Target, lipoprotein LpqN from Intrasporangiaceae: MTAIAEYPSMLLPAAPPFRLEVPEGFIAHAAPHALAMVRRADGSRATTEHVTVTSELVQAGSSAQDLVSGLVAAHPTATVVEASVGGDATARAIVSRSVAGQQVHQSVAVHVMPTRYAGDVTTALTVVGTWPEHDEDAERTIRGVQDSLRVESLGADGAERHQPTSTTDQHH

Starting nanobody (VHH): QVQLQESGGGLVQPGGSLRLSCAASGTTSPIYLMGWYRQAPGKERELVASIFSNGVANYAESVEGRFTISRDNVKNTLYLQMNSLKPEDTAMYYCRDFVSNSWGQGTQVTVSS

The predicted pose of the binder on its target:
């Protein structure tokens, strides 16, 4: 019996289209474990100041709250500093932990949304912002990148209809 | 507004046990993330343990294996079971709601022979 592997499919899913603002002096690129990484263009502070975006299919009915709590549990010595929720569809926790000998904050945000795939699955899009603890400028920059995330629904043809650039756009 | 009231503090011998409670009022739904902090005289306030509404818990290394955080979502009450208490655990213990950033007034725990 010959099996067929398809892309995209539930086994090989495509992430939803998304946009992030890239501040002056920063670049965006793909990375082995992330759909996007936003970091300084000169390569400085790459482990302590960046944003990453990942996507996965999860079981339908999964809540952003539970997904965030699981991500936090992966770092059992991290201390939680802040948390917020938007019903079952969005949640965020900010933790303080040591990375490469430096204390950082990481803002782990999960957005759960419908997926185009049939079955009992939904999409979880995870955005993690990292900045050095006590660095207010880095915090503002990284939070700004995280908050700029926009996820667009594509039509059946997959075409992206619009790519506006906005430095201060707010989500409602 | 969320209001928090701690209870259950007291004097206990080294090796003893104590259970703290924190009653939350001013909300009808379970608070997403709650935790216990402590502050000894002359020291900074430090996180002891936190727990999500689904029961996922995190602990400071100094208390892991000795303390257990739990919660009752129906009563909106947070608990801290403290076993194998040491003099170093002497502190004022505070309950926190991480979402509203609300704090209780604290309950004193004193571990002394």
């Amino acid at each position: 019996m010959t099996a067929i592997a398809e892309y995209p499919s539930m086994l090989l899913p495509a992430a939803p289209p998304f946009r992030l603002e890239v501040p002056e002096g920063f670049i965006a690129h793909a990375a082995p474990h992330a759909l996007a990484m936003v970091r300084r263009a000169d390569g400085s502070r790459a482990t302590t100041e960046h944003v990453t975006v990942t996507s996965e299919l999860v079981q339908a009915g999964s809540s952003a709250q539970d997904l965030v709590s699981g991500l936090v549990a992966a770092h059992p010595t991290a201390t939680v500093v802040e948390a917020s929720v938007g019903g079952d569809a969005t949640a965020r926790a900010i933790v303080s932990r040591s990375v490469a000998g430096q204390q950082v904050h990481q803002s782990v945000a999960v957005h759960v949304m419908p997926t185009r795939y049939a079955g009992d699955v939904t999409t979880a899009l995870t955005v993690v912002g990292t900045w050095p603890e006590h660095d207010e400028d880095a915090e503002r920059t990284i939070r700004g990148v995280q908050d700029s995330l926009r996820v667009e629904s594509l039509g059946a043809d997959g075409a992206e209809r619009h790519q506006p650039t906005s430095t201060t756009d707010q989500h409602h | 507004q969320v209001q928090l009231q701690e209870s259950g503090g007291g004097l206990v011998q080294p090796g003893g046990s104590l259970r703290l409670s924190c009653a939350a009022s001013g909300t009808t739904s379970p608070i997403y993330l709650m935790g216990w902090y402590r502050q000894a005289p002359g020291k900074e306030r430090e996180l002891v343990a936190s727990i999500f509404s689904n029961g996922v818990a995190n602990y400071a290394e100094s208390v892991e294996g000795r303390f257990t955080i739990s919660r009752d979502n129906v009563k909106n009450t947070l608990y801290l079971q403290m076993n194998s208490l040491k003099p170093e655990d002497t502190a004022m213990y505070y309950c926190r709601d991480f979402v509203s950033n609300s704090w209780g007034q604290g309950t004193q725990v004193t571990v002394s022979s």

The site on LpqN combined a helix (Q65 to A73), a short loop (H75 to A78) and strand segments (T79 to V85, A91 to A93). Numbering is sequential along each chain and follows no antibody scheme. All structures and outcomes described here were computed, and none was measured.

In the starting nanobody, CDR2 faced the helix through F52, N54 and V56. Y32 of CDR1 spanned helix and strand, while the binder's L33, framework L47 and CDR3 residues R96 and F98 met the strand.

## Mutant 1: Y32→S

Y32→S gave a large predicted loss against the starting design. The tyrosine had hydrogen-bonded to the backbone of target Q65 and rested against target Q65, A83 and V85. With serine, no reliable complex emerged. Serine keeps a hydroxyl but lacks the ring's reach and surface, which suggested that this position needed bulk.

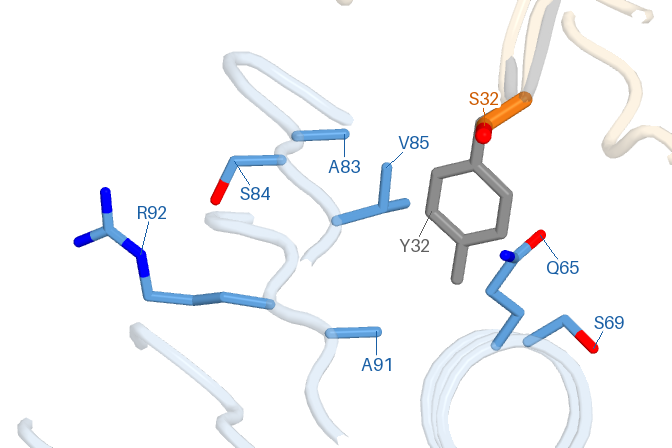
Y32→S overlaid on the earlier pose, with the old side chain gray, the new one orange and target residues, including Q65, A83 and V85, blue. Dashes in these pictures mark polar contacts in a single prediction; the text goes by what most predictions agree on, which may be fewer bonds.

## Mutant 2: N58→I/Y59→W/F98→W

N58→I/Y59→W/F98→W underperformed badly in silico. In CDR2, N58 had only grazed the target's helix end and loop, and Y59 the loop, whereas F98 had lain against target V80 and V81. The mutant could not be placed with confidence. Tryptophan may have crowded the strand, but its effect could not be separated from the CDR2 edits.

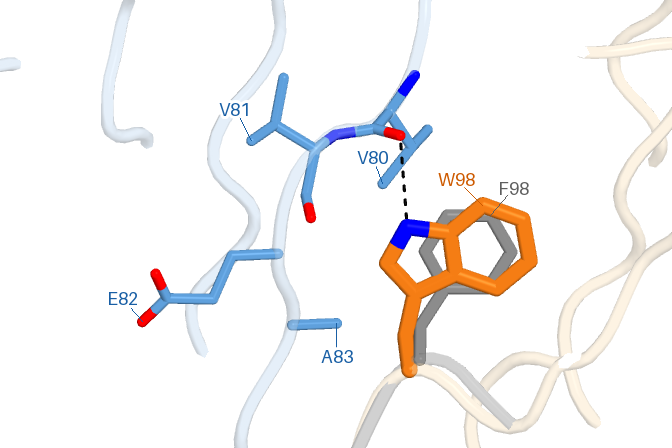
F98→W beside target V80, V81, E82 and A83.

## Mutant 3: Y32→D/L33→Y/F52→Y

Y32→D/L33→Y/F52→Y made a much poorer predicted binder. L33 had contacted target V80 and A83, and F52 had covered target S69 and V72. No dependable pose remained. Bringing a charge at binder position 32 and larger, hydroxyl-bearing side chains onto mostly nonpolar surface was plausibly costly.

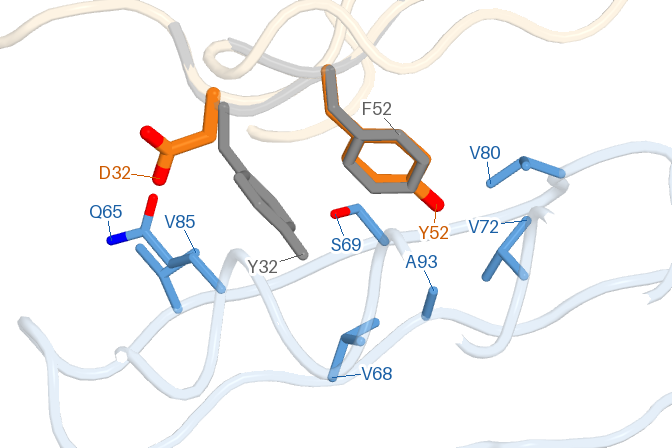
Y32→D and F52→Y overlaid on the earlier pose, near target Q65, S69, V72 and V85.

## Mutant 4: N54→K/F98→H

With N54→K/F98→H, the modelled interaction became far weaker. N54 had hydrogen-bonded to D66 and S69 of the target helix, and the mutant's position was uncertain. Lysine might seem suited to a nearby aspartate, but it is longer than asparagine and cannot accept a hydrogen bond. Histidine also offered the target's strand valines a smaller, more polar ring, so either edit could have been responsible.

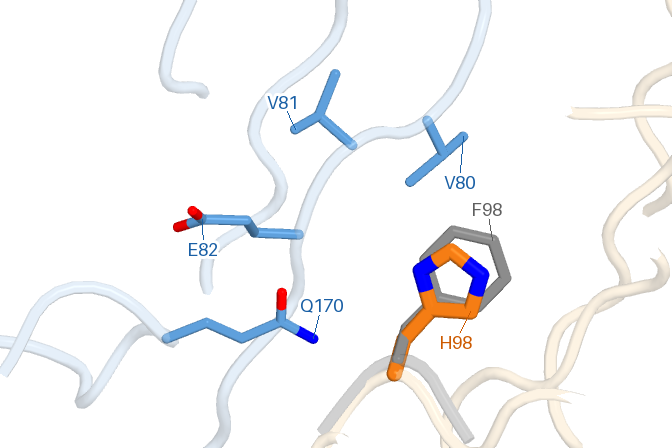
F98→H with target V80, V81, E82 and Q170.

## Mutant 5: F98→Y

F98→Y left predicted binding essentially unchanged. The ring kept target V80 and V81, reached E82 and added a hydrogen bond to the V80 backbone. Binder N58 also gained a hydrogen bond to the backbone of target P76. These bonds may only have repaid the cost of removing water from polar groups. The starting design remained the current lead.

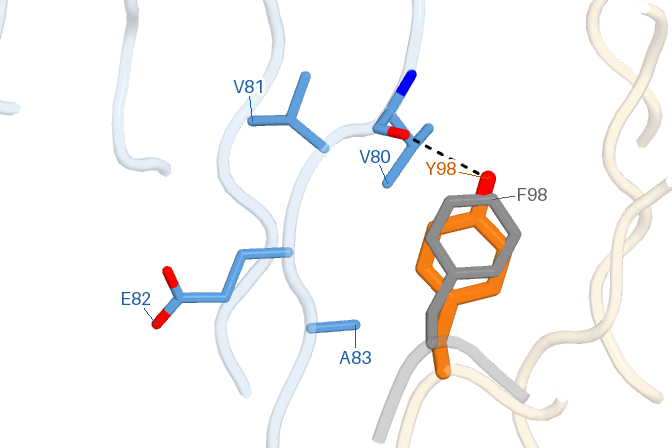
F98→Y alongside target V80 to A83.

## Mutant 6: L33→Y/S50→T/F52→K

L33→Y/S50→T/F52→K was computed to be strongly unfavorable. S50 of CDR2 had lightly brushed target V80, which binder L33 also contacted. Enlarging both may have crowded that spot, while lysine put a charge where a ring had covered target V72. Without a credible pose, these explanations could not be distinguished.

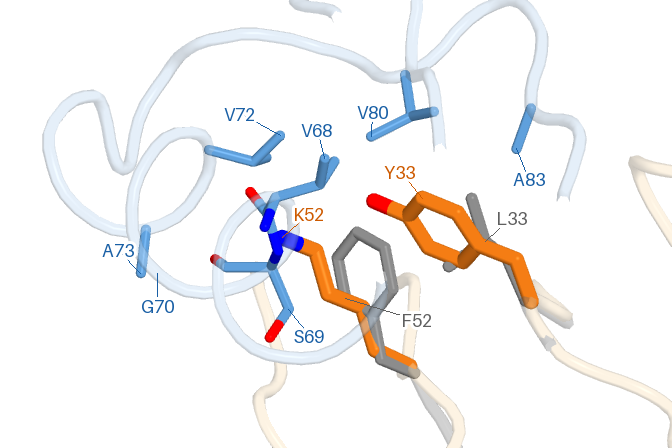
L33→Y and F52→K overlaid on the earlier pose, near target S69, V72, V80 and A83.

## Mutant 7: Y32→Q/F52→D/F98→Y

A large predicted loss followed Y32→Q/F52→D/F98→Y, and the complex was left poorly defined. Since F98→Y alone had been neutral, suspicion fell on the other edits. Both replaced aromatic rings with polar groups, one beside target A83 and V85 and the other beside target S69 and V72.

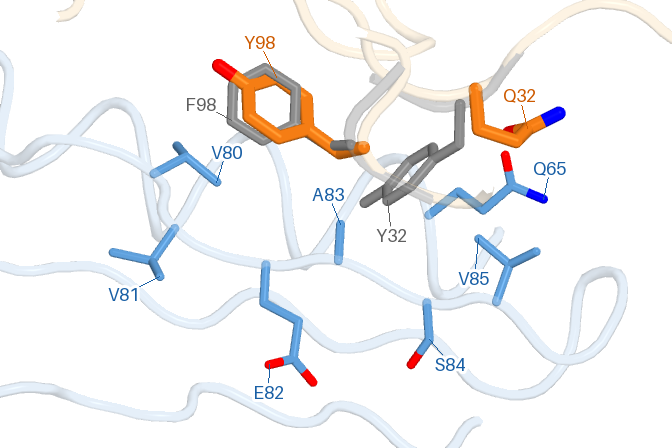
Y32→Q and F98→Y overlaid on the earlier pose, with target Q65 and V80 to V85.

## Mutant 8: F52→L/Y59→F

F52→L/Y59→F fell far below the current lead in silico. Y59 had made only glancing contact with target P76, so losing the F52 ring from target S69 and V72 seemed the likelier cause. Branched leucine may cover a helix face less well than a flat ring, although the edit was not isolated and no trustworthy pose was found.

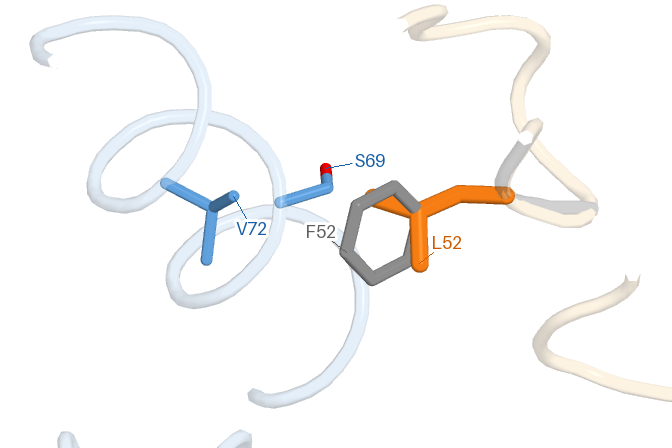
F52→L overlaid on the earlier pose, beside target S69 and V72.

## Mutant 9: Y32→L/L33→F/N58→S

Y32→L/L33→F/N58→S was a far poorer predicted binder, with no well-defined placement. The edits effectively moved the CDR1 ring along by one residue and shortened a peripheral CDR2 side chain. Hydrophobicity alone may have been insufficient in CDR1, with a ring preferred near target V85 and a smaller group near target V80.

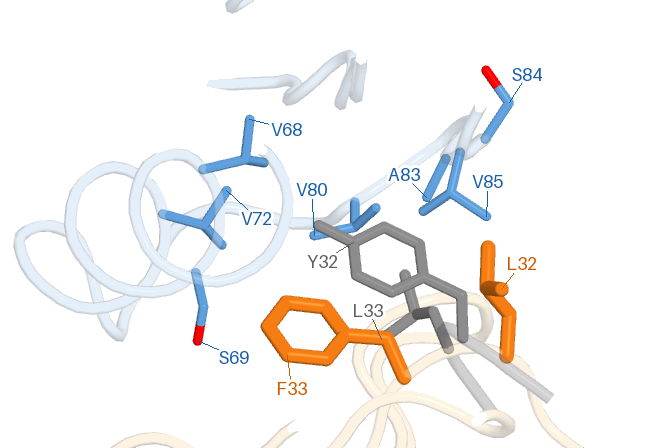
Y32→L and L33→F among target V68, V72, V80, A83 and V85.

## Mutant 10: Y32→F/M34→L

Y32→F/M34→L produced a large predicted gain and became the current lead. F32 gave up the hydrogen bond to the target Q65 backbone, kept its packing against target Q65, A83 and V85, and added V68 and A91. This largely nonpolar patch probably suited a ring without a hydroxyl. Neither methionine nor leucine at CDR1 position 34 made steady target contact, but an indirect contribution remained possible.

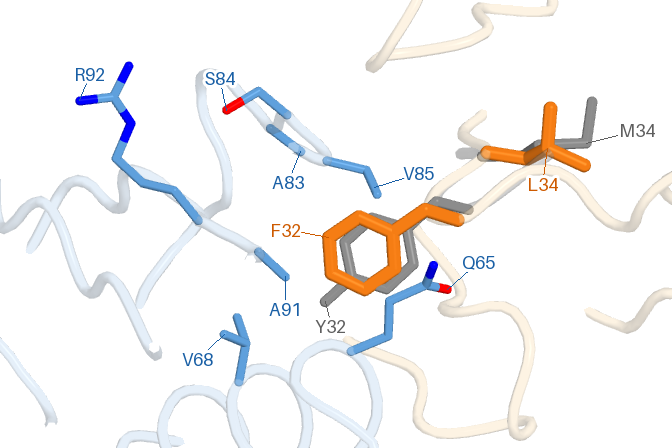
Y32→F and M34→L with target Q65, V68, A83, V85 and A91.

## Mutant 11: V56→I

Adding V56→I strengthened the modelled interaction, and the edit was carried forward. Both side chains lay against target S69, so no change of partner clearly explained the gain. Isoleucine retains valine's branching and adds a carbon, which may have given a closer fit to the helix.

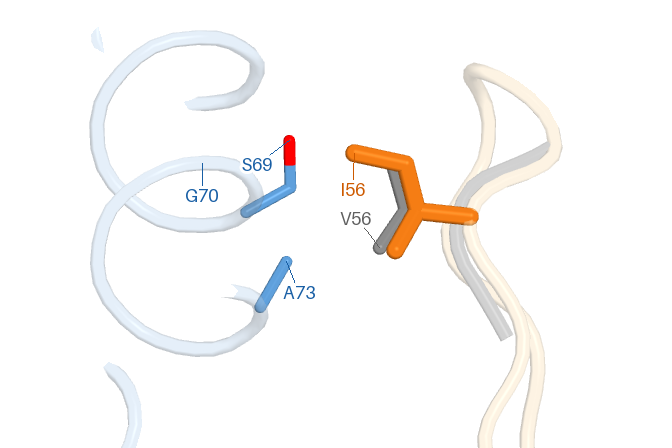
V56→I beside target S69, G70 and A73.

## Mutant 12: P30→V/F32→W/N58→Q

P30→V/F32→W/N58→Q outperformed the current lead in silico and replaced it. W32 kept the phenylalanine's partners and extended to target R92. The longer Q58 settled against target V72, where asparagine had merely skimmed target P76 and A78. CDR1 position 30 had no steady contact before or after. Elsewhere, binder V99 gained target V85, while binder L33 lost target A83. Broader packing was a plausible explanation, though no single edit could be credited.

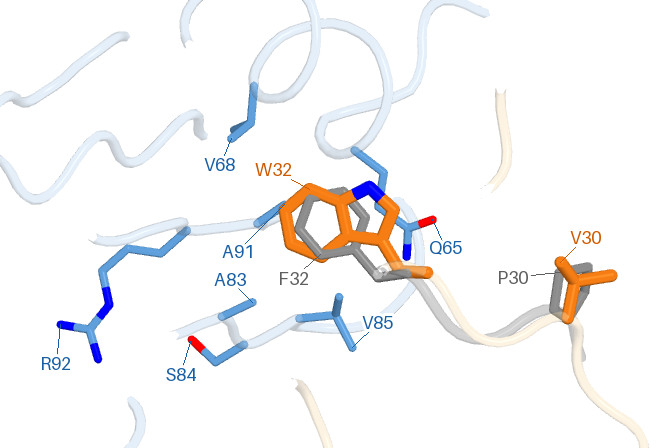
F32→W and P30→V with target Q65, V68, V85, A91 and R92.

## Mutant 13: N54→F/Y59→F

N54→F/Y59→F weakened the modelled interaction greatly. F54 leaned on target D66 in place of the asparagine's hydrogen bond to target S69, while position 59 still scarcely reached target T79. Binder W32 gained a hydrogen bond to target S69, and binder Q58 lost target V72. A nonpolar ring beside a carboxylate was a likely liability. However, Y59→F had also been part of mutant 8 and could not be cleared.

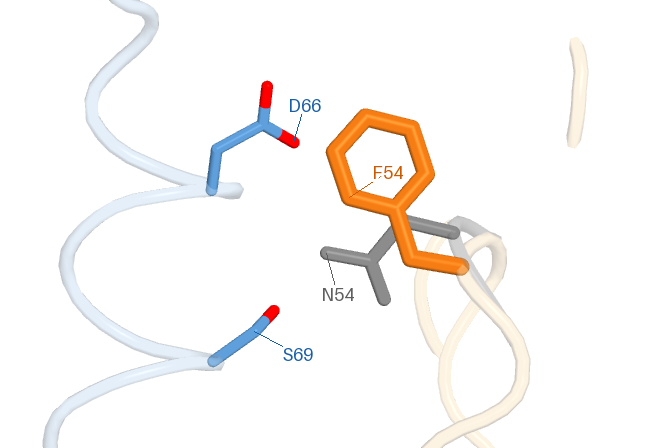
N54→F beside target D66 and S69.

## Mutant 14: S50→G

S50→G was computed to be highly unfavorable. The serine's faint contact with target V80 disappeared, which hardly explained so large an effect. More changed elsewhere: binder N54 lost its hydrogen bond to target S69 as binder W32 gained one, and binder Q58 and F98 lost target V72 and E82, respectively. Serine may have supported the shape of CDR2 in a way that flexible glycine could not.

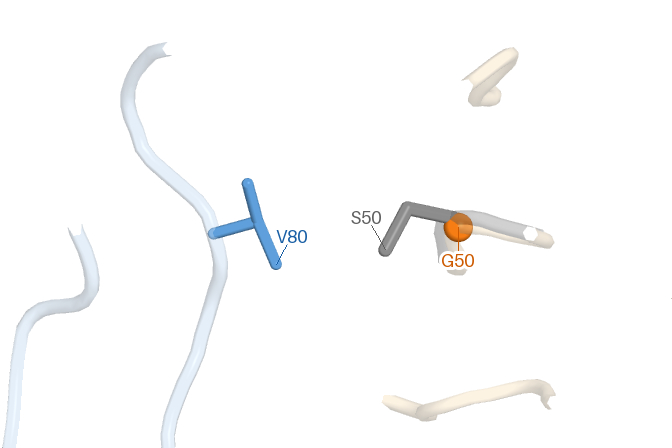
S50→G near target V80.

## Mutant 15: I56→Y/R96→Y/F98→S

I56→Y/R96→Y/F98→S brought a large predicted loss. Y56 shifted the contact from target S69 and A73 to V72 and A73. Y96 lost the arginine's hydrogen bond to the target V81 backbone, and S98 only brushed target A83, where phenylalanine had covered V80 to E82.

Binder L47, N54 and Q58 also lost their respective contacts with target T79, S69 and V72. New hydrogen bonds, from W32 to target S69 and from Q58 to the target backbone at A78 and V80, did not compensate. Release of the strand by CDR3 probably contributed, but the edits were not tested separately.

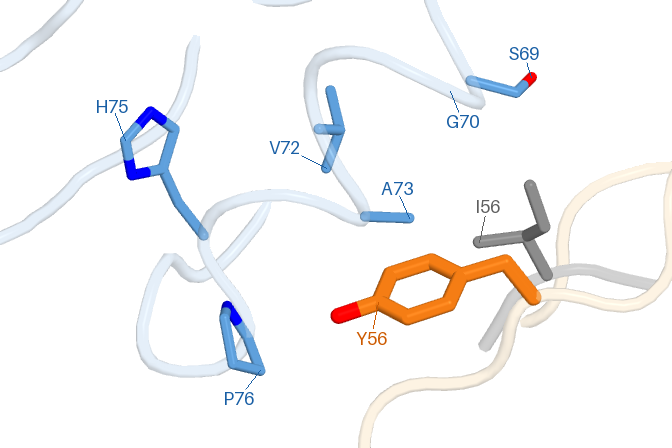
I56→Y with target S69, V72, A73 and P76.

## The resulting design

The best design was mutant 12, a far better predicted binder than the start, with a confidently modelled interface. It carried P30→V/Y32→W/M34→L/V56→I/N58→Q.

Final sequence: QVQLQESGGGLVQPGGSLRLSCAASGTTSVIWLLGWYRQAPGKERELVASIFSNGIAQYAESVEGRFTISRDNVKNTLYLQMNSLKPEDTAMYYCRDFVSNSWGQGTQVTVSS

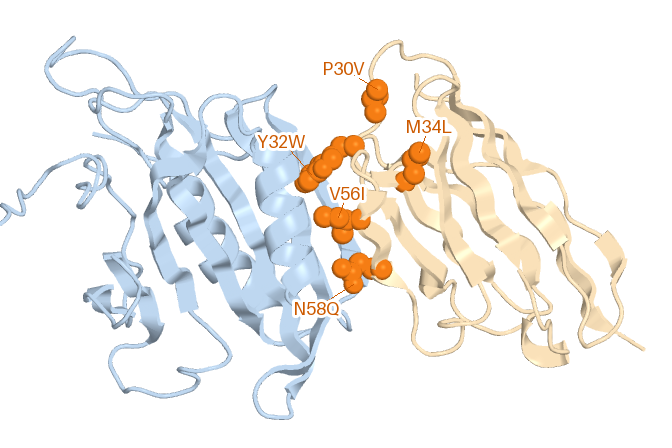
The whole final complex, with the target pale blue, the binder pale orange and side chains that differ from the start as orange spheres.

## What the target favored

The predictions favored a large aromatic group without a hydroxyl at binder position 32, phenylalanine or tryptophan, over target V68, A83, V85 and A91. Along the helix, the preferred binder had an aromatic F52, a compact polar N54 bonded to target S69, isoleucine rather than valine at 56, and Q58 reaching target V72. Along the strand, it kept aliphatic L33, L47 and V99, an R96 bond to the target backbone and a ring at 98, where tyrosine had matched phenylalanine in the starting design.

The clearest edits to avoid were serine at binder position 32 and glycine at 50. Combined edits argued less directly against polar or aliphatic replacements at 32, aromatic residues at 33, replacing F52 or N54, and removing R96 and F98 together. Overall, the predictions favored fuller nonpolar packing across helix and strand, and added hydrogen bonds did not by themselves signal a gain.